User: The target is a sigma-70 family RNA polymerase sigma factor from Cryobacterium.

Target sequence: MVTPLTGVSDQQKLMRSMASGSQAAFGLIYDQLSVPTFAICNHYLKSPAAVDEAMCGLWLYVWRNAAMLSGLGGSPWSIIIGTAERHAAYHAQTERLAREADISVVARR

Starting nanobody, numbered sequentially along the chain: EVQLLESGGGEVQPGGSLRLSCAASFFVFFLSGMSWYRQAPGKQREWVSTIQKFGGTQYAESVKGRFTISRDNAKNTLYLQMSSLRAEDTAVYYCAKQRGFSRNPSSPSSVSYWGQGTLVTVKP

Here is the predicted structure of the unmutated complex.
């Protein structure tokens, strides 16, 4: 219900425009996908700081890789959502491993 | 991770001017609302000004007409032009990145990242 405000053809058009450097196109993509990508990050991550970091990293990745992402075909929104899931899961795993290492260091003291 | 580095602080006489800069990295600057805050010794950090991703600006009443917030999206840099400076403007000034979902551009709770600060001293 909240999701596709834009058909796949329009999604591909926005992605191509972003890939050619359009900040306005990126802003429109972000405005449509920021809420669902935030919800994904919030699902995997416990702290607001970790969610903020994951969101910054995700959207920097999307901006920097716009040309590659626009060339994949299919639904760009689905591609960005899938990227968000993998990105958030990676951050959650990294956070868990860092916490386990800290516990081990503290235990030796 | 997000980095915000302020510069341009210093000592100035009353009535003088300074321009603060904040170099931003590791996030998409042009999509972010950006703010300046300040903290005088012994006081709470207070909001000074916000510039939205599309250029809309807001100012605290205490600085309206004297301070101008601006941004250069090509250089990933936020600015605060301060003029007609007064003793009460003496503070550490902080660059701040707004959260993407903040509804209150003047509240510290809307800030996701803070800079280290730059000191502005207005000498009597």
């Amino acid at each position: 219900m909240v999701t596709p405000l834009t058909g796949v053809s329009d999604q591909q058009k926005l992605m191509r425009s972003m890939a050619s450097g359009s900040q306005a196109a990126f802003g429109l993509i972000y405005d449509q996908l920021s809420v669902p990508t935030f919800a994904i990050c919030n699902h995997y991550l416990k702290s607001p700081a970790a969610v903020d970091e994951a969101m910054c990293g995700l959207w920097l990745y999307v901006w920097r890789n716009a040309a590659m992402l626009s060339g994949l075909g299919g639904s760009p929104w689905s591609i960005i959502i899938g990227t968000a899931e993998r990105h958030a899961a990676y951050h959650a795993q990294t956070e868990r491993l860092a916490r386990e290492a800290d516990i081990s260091v503290v235990a030796r003291r | 991770e997000v980095q915000l580095l302020e510069s341009g602080g210093g000592e100035v006489q009353p009535g003088g001017s300074l321009r603060l800069s904040c170099a931003a990295s590791f996030f998409v600057f042009f999509l972010s609302g950006m703010s300046w805050y300040r903290q005088a010794p012994g006081k709470q950090r207070e909001w000074v000004s916000t510039i939205q991703k599309f250029g809309g600006t807001q100012y605290a009443e205490s600085v309206k007409g004297r301070f101008t917030i601006s941004r250069d999206n090509a250089k990933n840099t936020l600015y605060l032009q301060m003029s007609s400076l007064r003793a009460e403007d003496t503070a550490v000034y902080y660059c701040a990145k707004q959260r993407g979902f903040s509804r209150n551009p003047s509240s510290p709770s809307s800030v996701s990242y803070w800079g280290q600060g730059t000191l502005v001293t207005v000498k009597p």

Model: All structures and changes in binding described here are predictions, not measurements.

User: What happens on changing the nanobody's tyrosine 113 to leucine?

Model: This is expected to reduce affinity. Tyr113, in CDR3, rests against the target's Asp52 and hydrogen bonds to both the side chain and backbone of its Glu53. The candidate cannot be placed reliably, but leucine has no hydroxyl, so losing those bonds is a plausible cause.

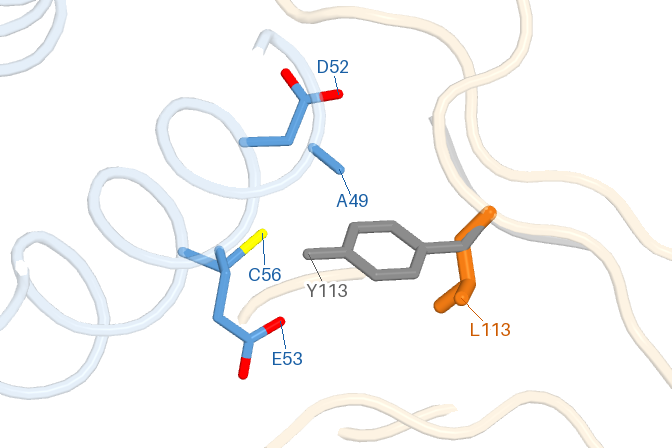
Tyrosine 113 to leucine near target Asp52 and Glu53, overlaid on the earlier pose, with the old side chain gray, the new one orange and target residues blue. In every panel, a dashed line is a polar contact in that particular model; the text follows the consensus of the predictions, so the two can differ.

User: What about phenylalanine 30 to histidine with tyrosine 113 to asparagine?

Model: The pair is also expected to reduce affinity. In CDR1, Phe30 lies against target Gln23, Phe26 and Trp63. Histidine may be too polar for that largely aromatic patch, and asparagine too short to reach target Glu53. With no dependable model and both changed together, neither can be singled out.

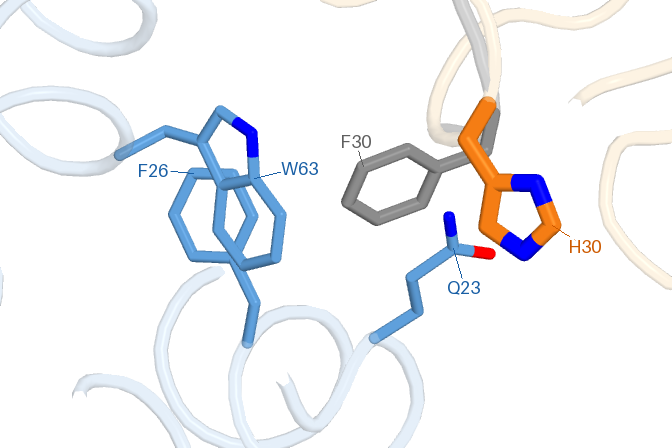
Phenylalanine 30 to histidine beside target Gln23, Phe26 and Trp63.

User: And phenylalanine 26 to glycine with valine 28 to isoleucine, both in CDR1?

Model: Reduced affinity is predicted. The binder's Phe26 only grazes target Cys56 and Leu60, while its Val28 sits against target Phe26 and Leu60. Glycine could loosen the loop and isoleucine could crowd the contact, though the new arrangement is uncertain.

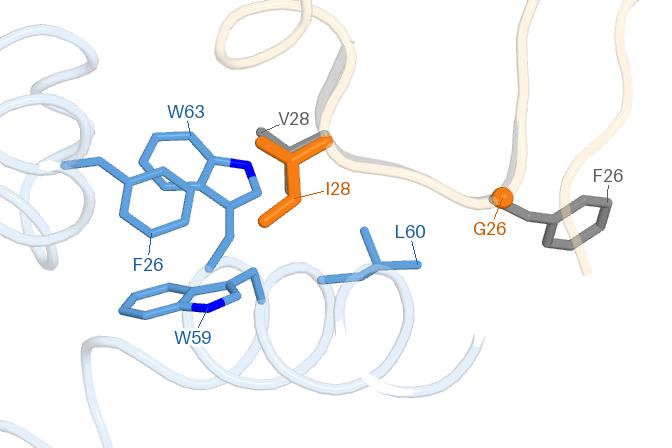
Phenylalanine 26 to glycine and valine 28 to isoleucine near target Phe26, Leu60 and Trp63.

User: What does valine 28 to isoleucine do alone?

Model: It is expected to reduce affinity even without the glycine. Isoleucine keeps valine's branched, hydrophobic character and adds one carbon, which suggests limited room beside target Phe26 and Leu60. No trustworthy structure confirms that reading.

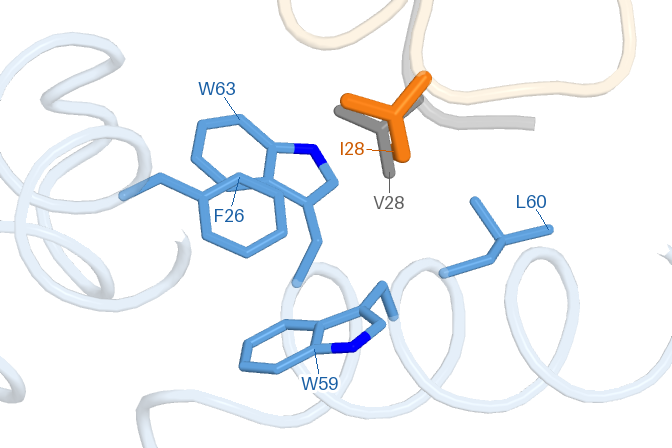
Valine 28 to isoleucine with target Phe26, Trp59, Leu60 and Trp63.

User: How does serine 112 to tyrosine fare?

Model: The prediction is reduced affinity, so the starting design remains the current lead. Ser112, in CDR3, fits against target Asp52. A large ring may be hard to accommodate there, although where the tyrosine would settle is unresolved.

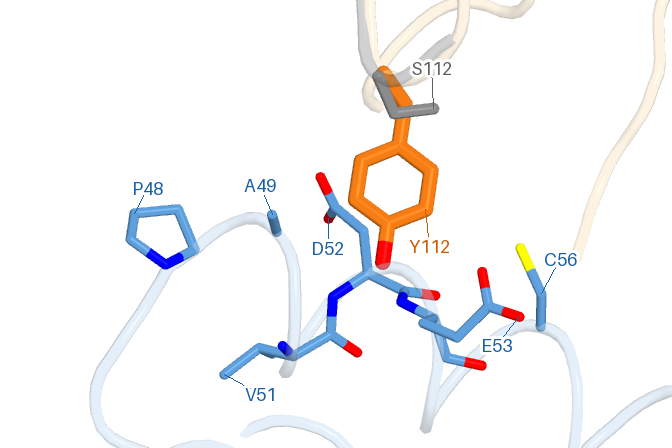
Serine 112 to tyrosine near target Ala49, Asp52 and Glu53.

User: What about phenylalanine 27 to tryptophan with glycine 100 to phenylalanine?

Model: This candidate is expected to enhance affinity and becomes the current lead. In CDR1, Trp27 keeps the contact with target Cys56 and extends to Leu60. In CDR3, Gly100 hardly met target Tyr30, whereas Phe100 lies against Tyr30, Met55, Cys56 and Trp59 and makes backbone hydrogen bonds to Tyr30 and Asp52.

The binder also shifts: its Lys53 meets target Tyr30, its Val28 leaves target Phe26, and its Tyr113 loses the bond to the side chain of target Glu53. Greater hydrophobic burial probably outweighs the losses, but this comparison cannot divide the credit.

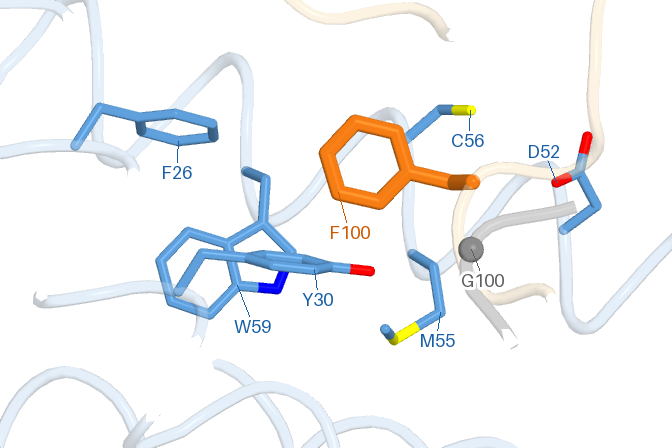
Glycine 100 to phenylalanine among target Tyr30, Asp52, Met55, Cys56 and Trp59.

User: From there, what does leucine 31 to tryptophan do?

Model: It is predicted to reduce affinity. Leu31, in CDR1, touches target Phe26, and tryptophan adds Gly27 and Tyr30. However, binder Phe30 loses target Gln23, and binder Lys53 loses target Tyr30. The larger ring seems to gain its contacts at its neighbors' expense.

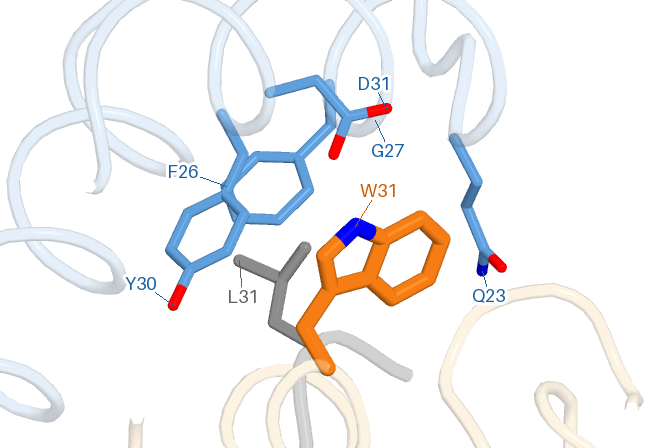
Leucine 31 to tryptophan beside target Phe26, Gly27 and Tyr30.

User: And arginine 99 to asparagine?

Model: A large reduction in affinity is expected. Arg99, in CDR3, hydrogen bonds to the backbone of target Pro48 and lies along Asp52. The candidate has no reliable placement, but asparagine lacks both the reach and the positive charge that presumably suit this acidic spot.

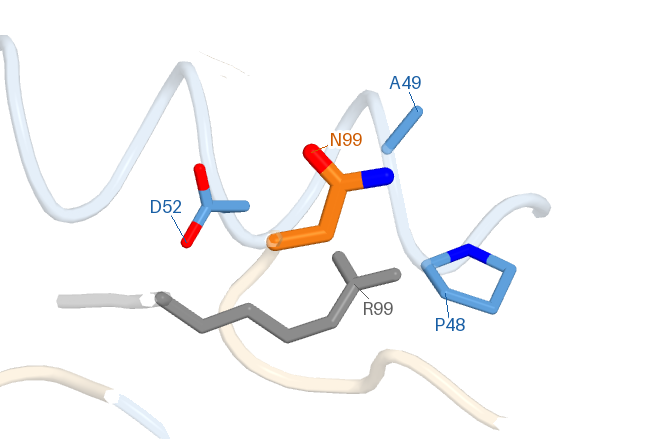
Arginine 99 to asparagine near target Pro48, Ala49 and Asp52.

User: Suppose valine 28 to threonine, arginine 99 to asparagine and serine 112 to tryptophan come together?

Model: They are expected to reduce affinity sharply, and the binding geometry is unclear. Threonine puts a hydroxyl where Val28 meets target Leu60, and tryptophan adds bulk where Ser112 now just brushes target Asp52. Losing Arg99 is very costly by itself, so this says little about the other two.

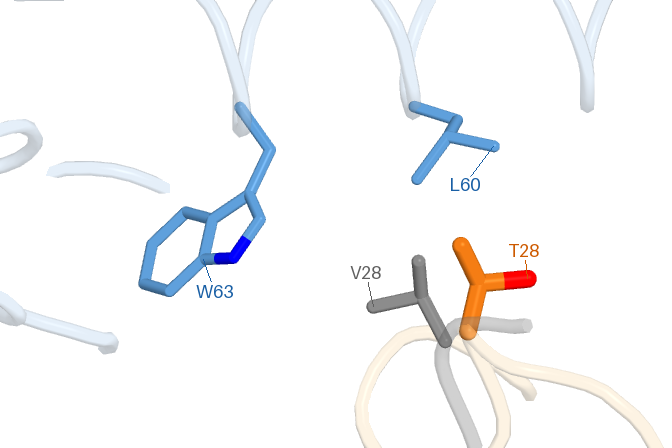
Valine 28 to threonine near target Leu60 and Trp63.

User: What of tryptophan 27 to phenylalanine, phenylalanine 100 to arginine and serine 112 to aspartate?

Model: Greatly reduced affinity is predicted here too. No convincing complex emerges, but each substitution has a possible cost. Phenylalanine may fall short of target Leu60, arginine brings charge to the hydrophobic surface around target Met55 and Trp59, and aspartate may repel target Asp52.

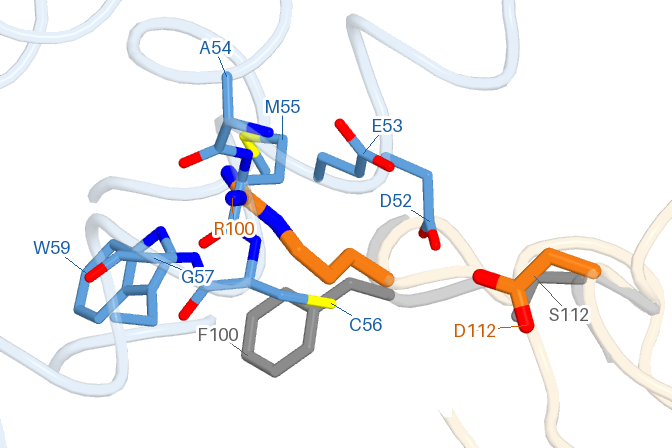
Phenylalanine 100 to arginine and serine 112 to aspartate near target Asp52, Met55 and Trp59.

User: How about lysine 53 to isoleucine, in CDR2?

Model: That is expected to reduce affinity. Lys53 leans on target Tyr30 in the current lead and forms a salt bridge with target Asp31 in the starting design. Isoleucine's position is uncertain, but a short, branched, neutral side chain probably suits this aromatic and acidic pair less well.

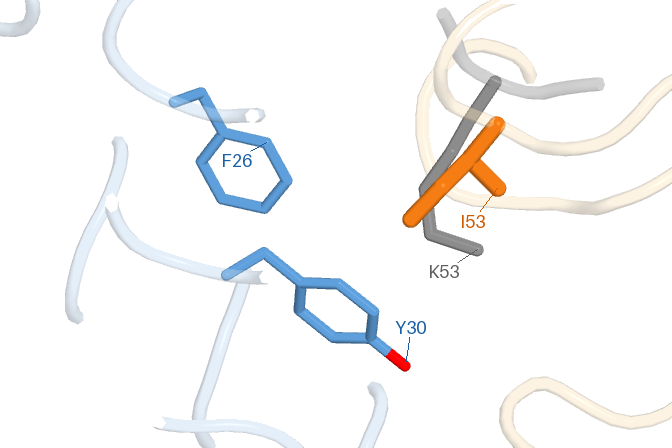
Lysine 53 to isoleucine with target Phe26 and Tyr30.

User: And phenylalanine 101 to isoleucine?

Model: The expected effect is reduced affinity. Phe101, in CDR3, covers target Ser34, Val35 and Phe38. The new contacts cannot be read with confidence, but since isoleucine is also hydrophobic, the ring's size or flat shape appears to matter.

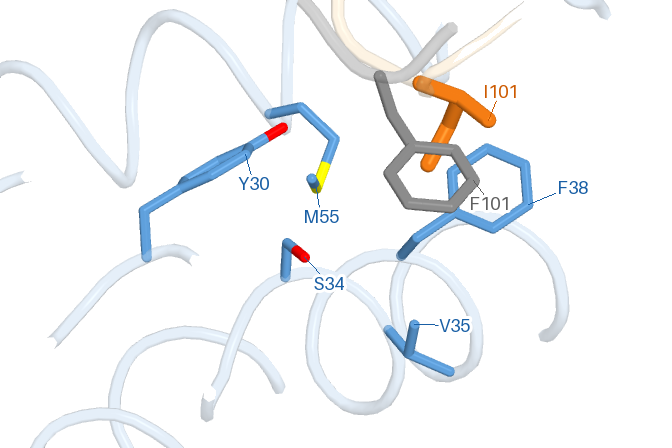
Phenylalanine 101 to isoleucine beside target Ser34, Val35 and Phe38.

User: What does phenylalanine 100 to serine do?

Model: It is expected to enhance affinity, and this candidate becomes the current lead. Ser100 gives up the ring's packing and the bond to target Tyr30, but keeps the backbone hydrogen bond to target Asp52 and adds another through its hydroxyl. Elsewhere, binder Phe30 reaches target Gly27, while binder Leu31 and Lys97 reach target Cys56. Removing the ring may let the surrounding loops settle more closely, so a residue with many contacts need not be the best fit.

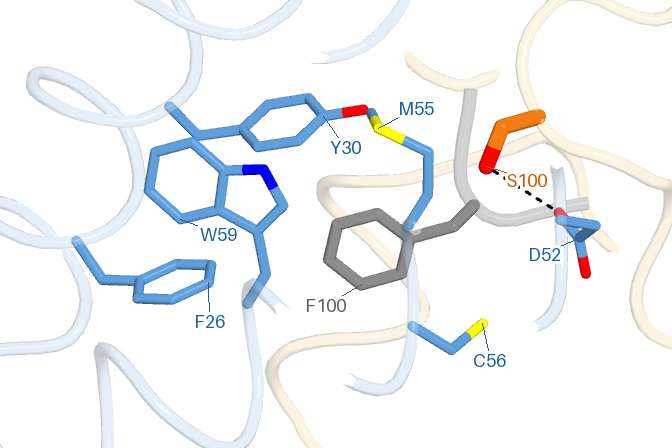
Phenylalanine 100 to serine among target Tyr30, Asp52, Met55 and Cys56.

User: In this setting, what about the binder's phenylalanine 26 to glycine alone?

Model: It is predicted to reduce affinity substantially. Although peripheral in the starting design, the binder's Phe26 now nestles against target Gln23, Phe26 and Trp63. The candidate yields no firm pose, but glycine would remove that aromatic packing and could make CDR1 more flexible.

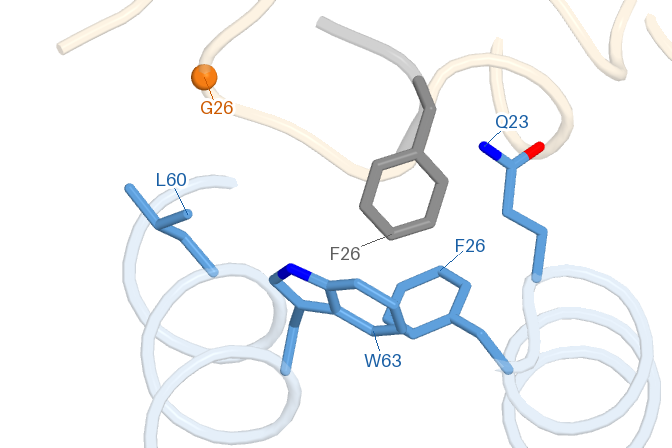
Binder phenylalanine 26 to glycine near target Gln23, Phe26 and Trp63.

User: And tryptophan 27 to phenylalanine by itself?

Model: Expected affinity is again greatly reduced. Trp27 spans target Phe26, Cys56 and Leu60, whereas phenylalanine keeps only Cys56. The binder's Phe26 also comes away from target Gln23, Phe26 and Trp63, and new contacts from binder Val28 and Phe30 evidently do not compensate. Tryptophan thus seems to both cover the target and hold its neighbor in place.

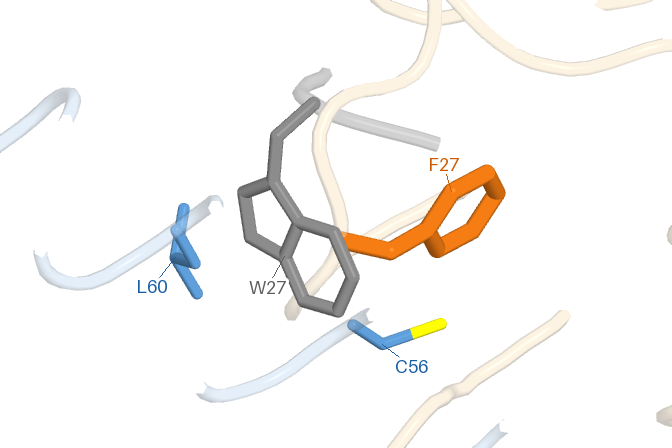
Tryptophan 27 to phenylalanine beside target Cys56 and Leu60.

User: What happens with leucine 31 to isoleucine, glutamine 98 to leucine and serine 100 to methionine?

Model: Together they are expected to enhance affinity, and all three pass into the current lead. Met100 trades serine's side-chain hydrogen bond for packing against target Tyr30, Asp52 and Met55, keeping the backbone bond. Ile31 stays on target Phe26 and Tyr30, though both it and binder Lys97 lose target Cys56. Position 98 only skims target Asp52 before and after. Methionine's packing is a plausible contributor, but no substitution is isolated.

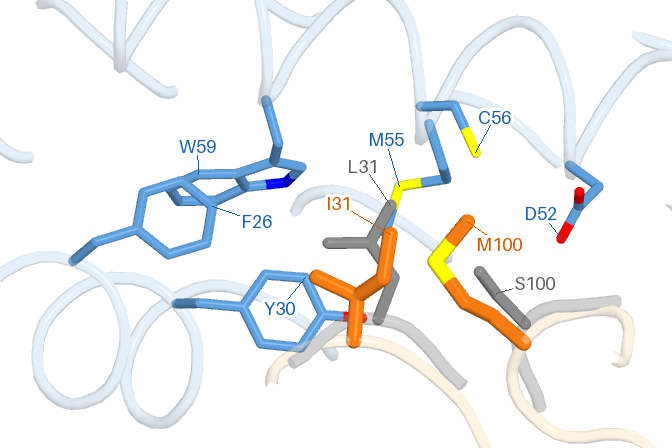
Serine 100 to methionine and leucine 31 to isoleucine with target Phe26, Tyr30, Asp52 and Met55.

User: What about methionine 100 to isoleucine?

Model: Enhanced affinity is predicted, making this the current lead. Ile100 retains target Met55 and the backbone bond to Asp52, while exchanging packing on target Tyr30 and Asp52 for Phe38, which binder Phe101 also touches. A compact, less flexible side chain may fit this hydrophobic patch more snugly.

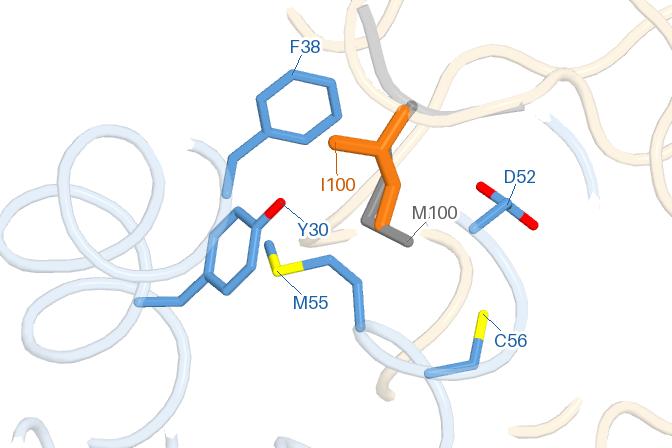
Methionine 100 to isoleucine among target Tyr30, Phe38, Asp52 and Met55.

User: How does isoleucine 31 to tryptophan fare?

Model: It is expected to reduce affinity markedly. Ile31 sits against target Phe26 and Tyr30 and now makes a backbone hydrogen bond to the latter. The candidate cannot be positioned with confidence, but tryptophan also loses to leucine here, which suggests it is too bulky.

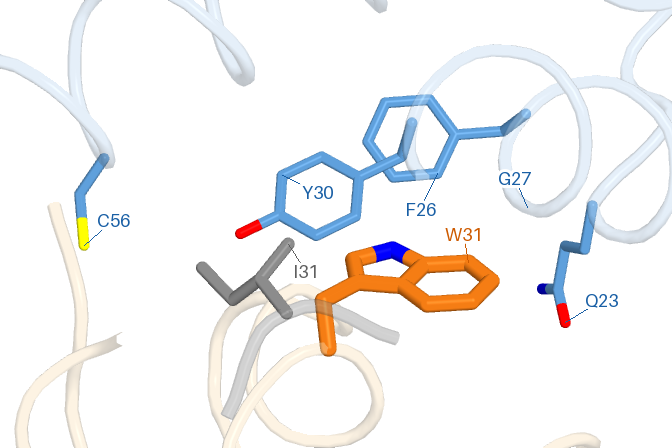
Isoleucine 31 to tryptophan near target Phe26, Gly27 and Tyr30.

User: And tryptophan 27 to methionine, lysine 97 to serine and isoleucine 100 to tryptophan?

Model: A large reduction in affinity is predicted, with no reliable structure to apportion it. Methionine removes the broad ring lying on target Phe26, Cys56 and Leu60. Serine cannot keep the salt bridge that Lys97 now forms with target Asp52, and tryptophan may overfill the space by target Phe38 and Met55.

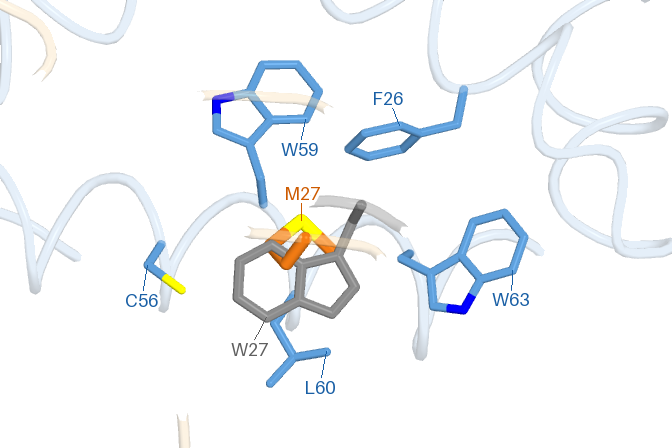
Tryptophan 27 to methionine near target Phe26, Cys56 and Leu60.

User: Which candidate ranks highest overall?

Model: It is the one carrying Trp27, Ile31, Leu98 and Ile100: EVQLLESGGGEVQPGGSLRLSCAASFWVFFISGMSWYRQAPGKQREWVSTIQKFGGTQYAESVKGRFTISRDNAKNTLYLQMSSLRAEDTAVYYCAKLRIFSRNPSSPSSVSYWGQGTLVTVKP

These substitutions together are expected to enhance affinity greatly over the start, and the interface is modelled with confidence.

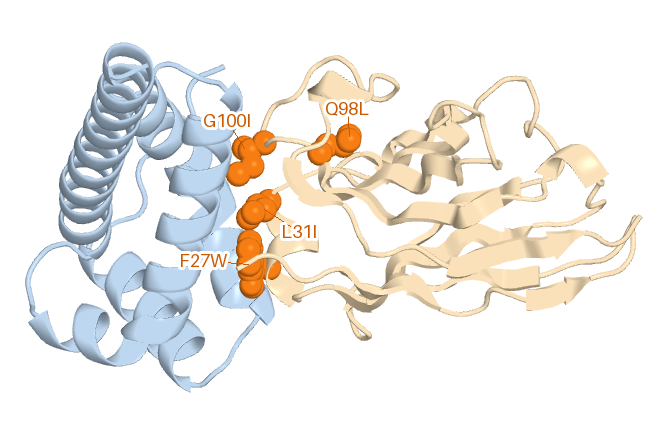
The final complex, with the target pale blue, the binder pale orange and side chains that differ from the start as orange spheres.

User: What does this target want from a binder?

Model: The predictions favor well-fitted hydrophobic side chains on its helices, with polar partners for its aspartates. In CDR1, that means aromatic Phe26 and Phe30 around target Gln23 and Phe26, with binder Phe26 also reaching target Trp63. It also means a broad Trp27 across target Phe26, Cys56 and Leu60, and a medium aliphatic residue at 31 against target Phe26 and Tyr30. In CDR3, compact Ile100 is preferred on target Phe38 and Met55, and aromatic Phe101 on target Ser34, Val35 and Phe38.

Target Asp52 is the polar center, engaged by the binder's Lys97, Arg99, Ser112 and the backbone at 100. Binder Lys53 pairs with target Asp31.

The predictions disfavor shrinking the binder's rings at 26, 27 and 101, replacing Lys53 or Arg99 with shorter neutral residues, and placing tryptophan at 31. In the starting design, they also disfavor enlarging Val28 or Ser112 and replacing Tyr113 with leucine. Added bulk appears to pay only where neighboring residues can still fit well.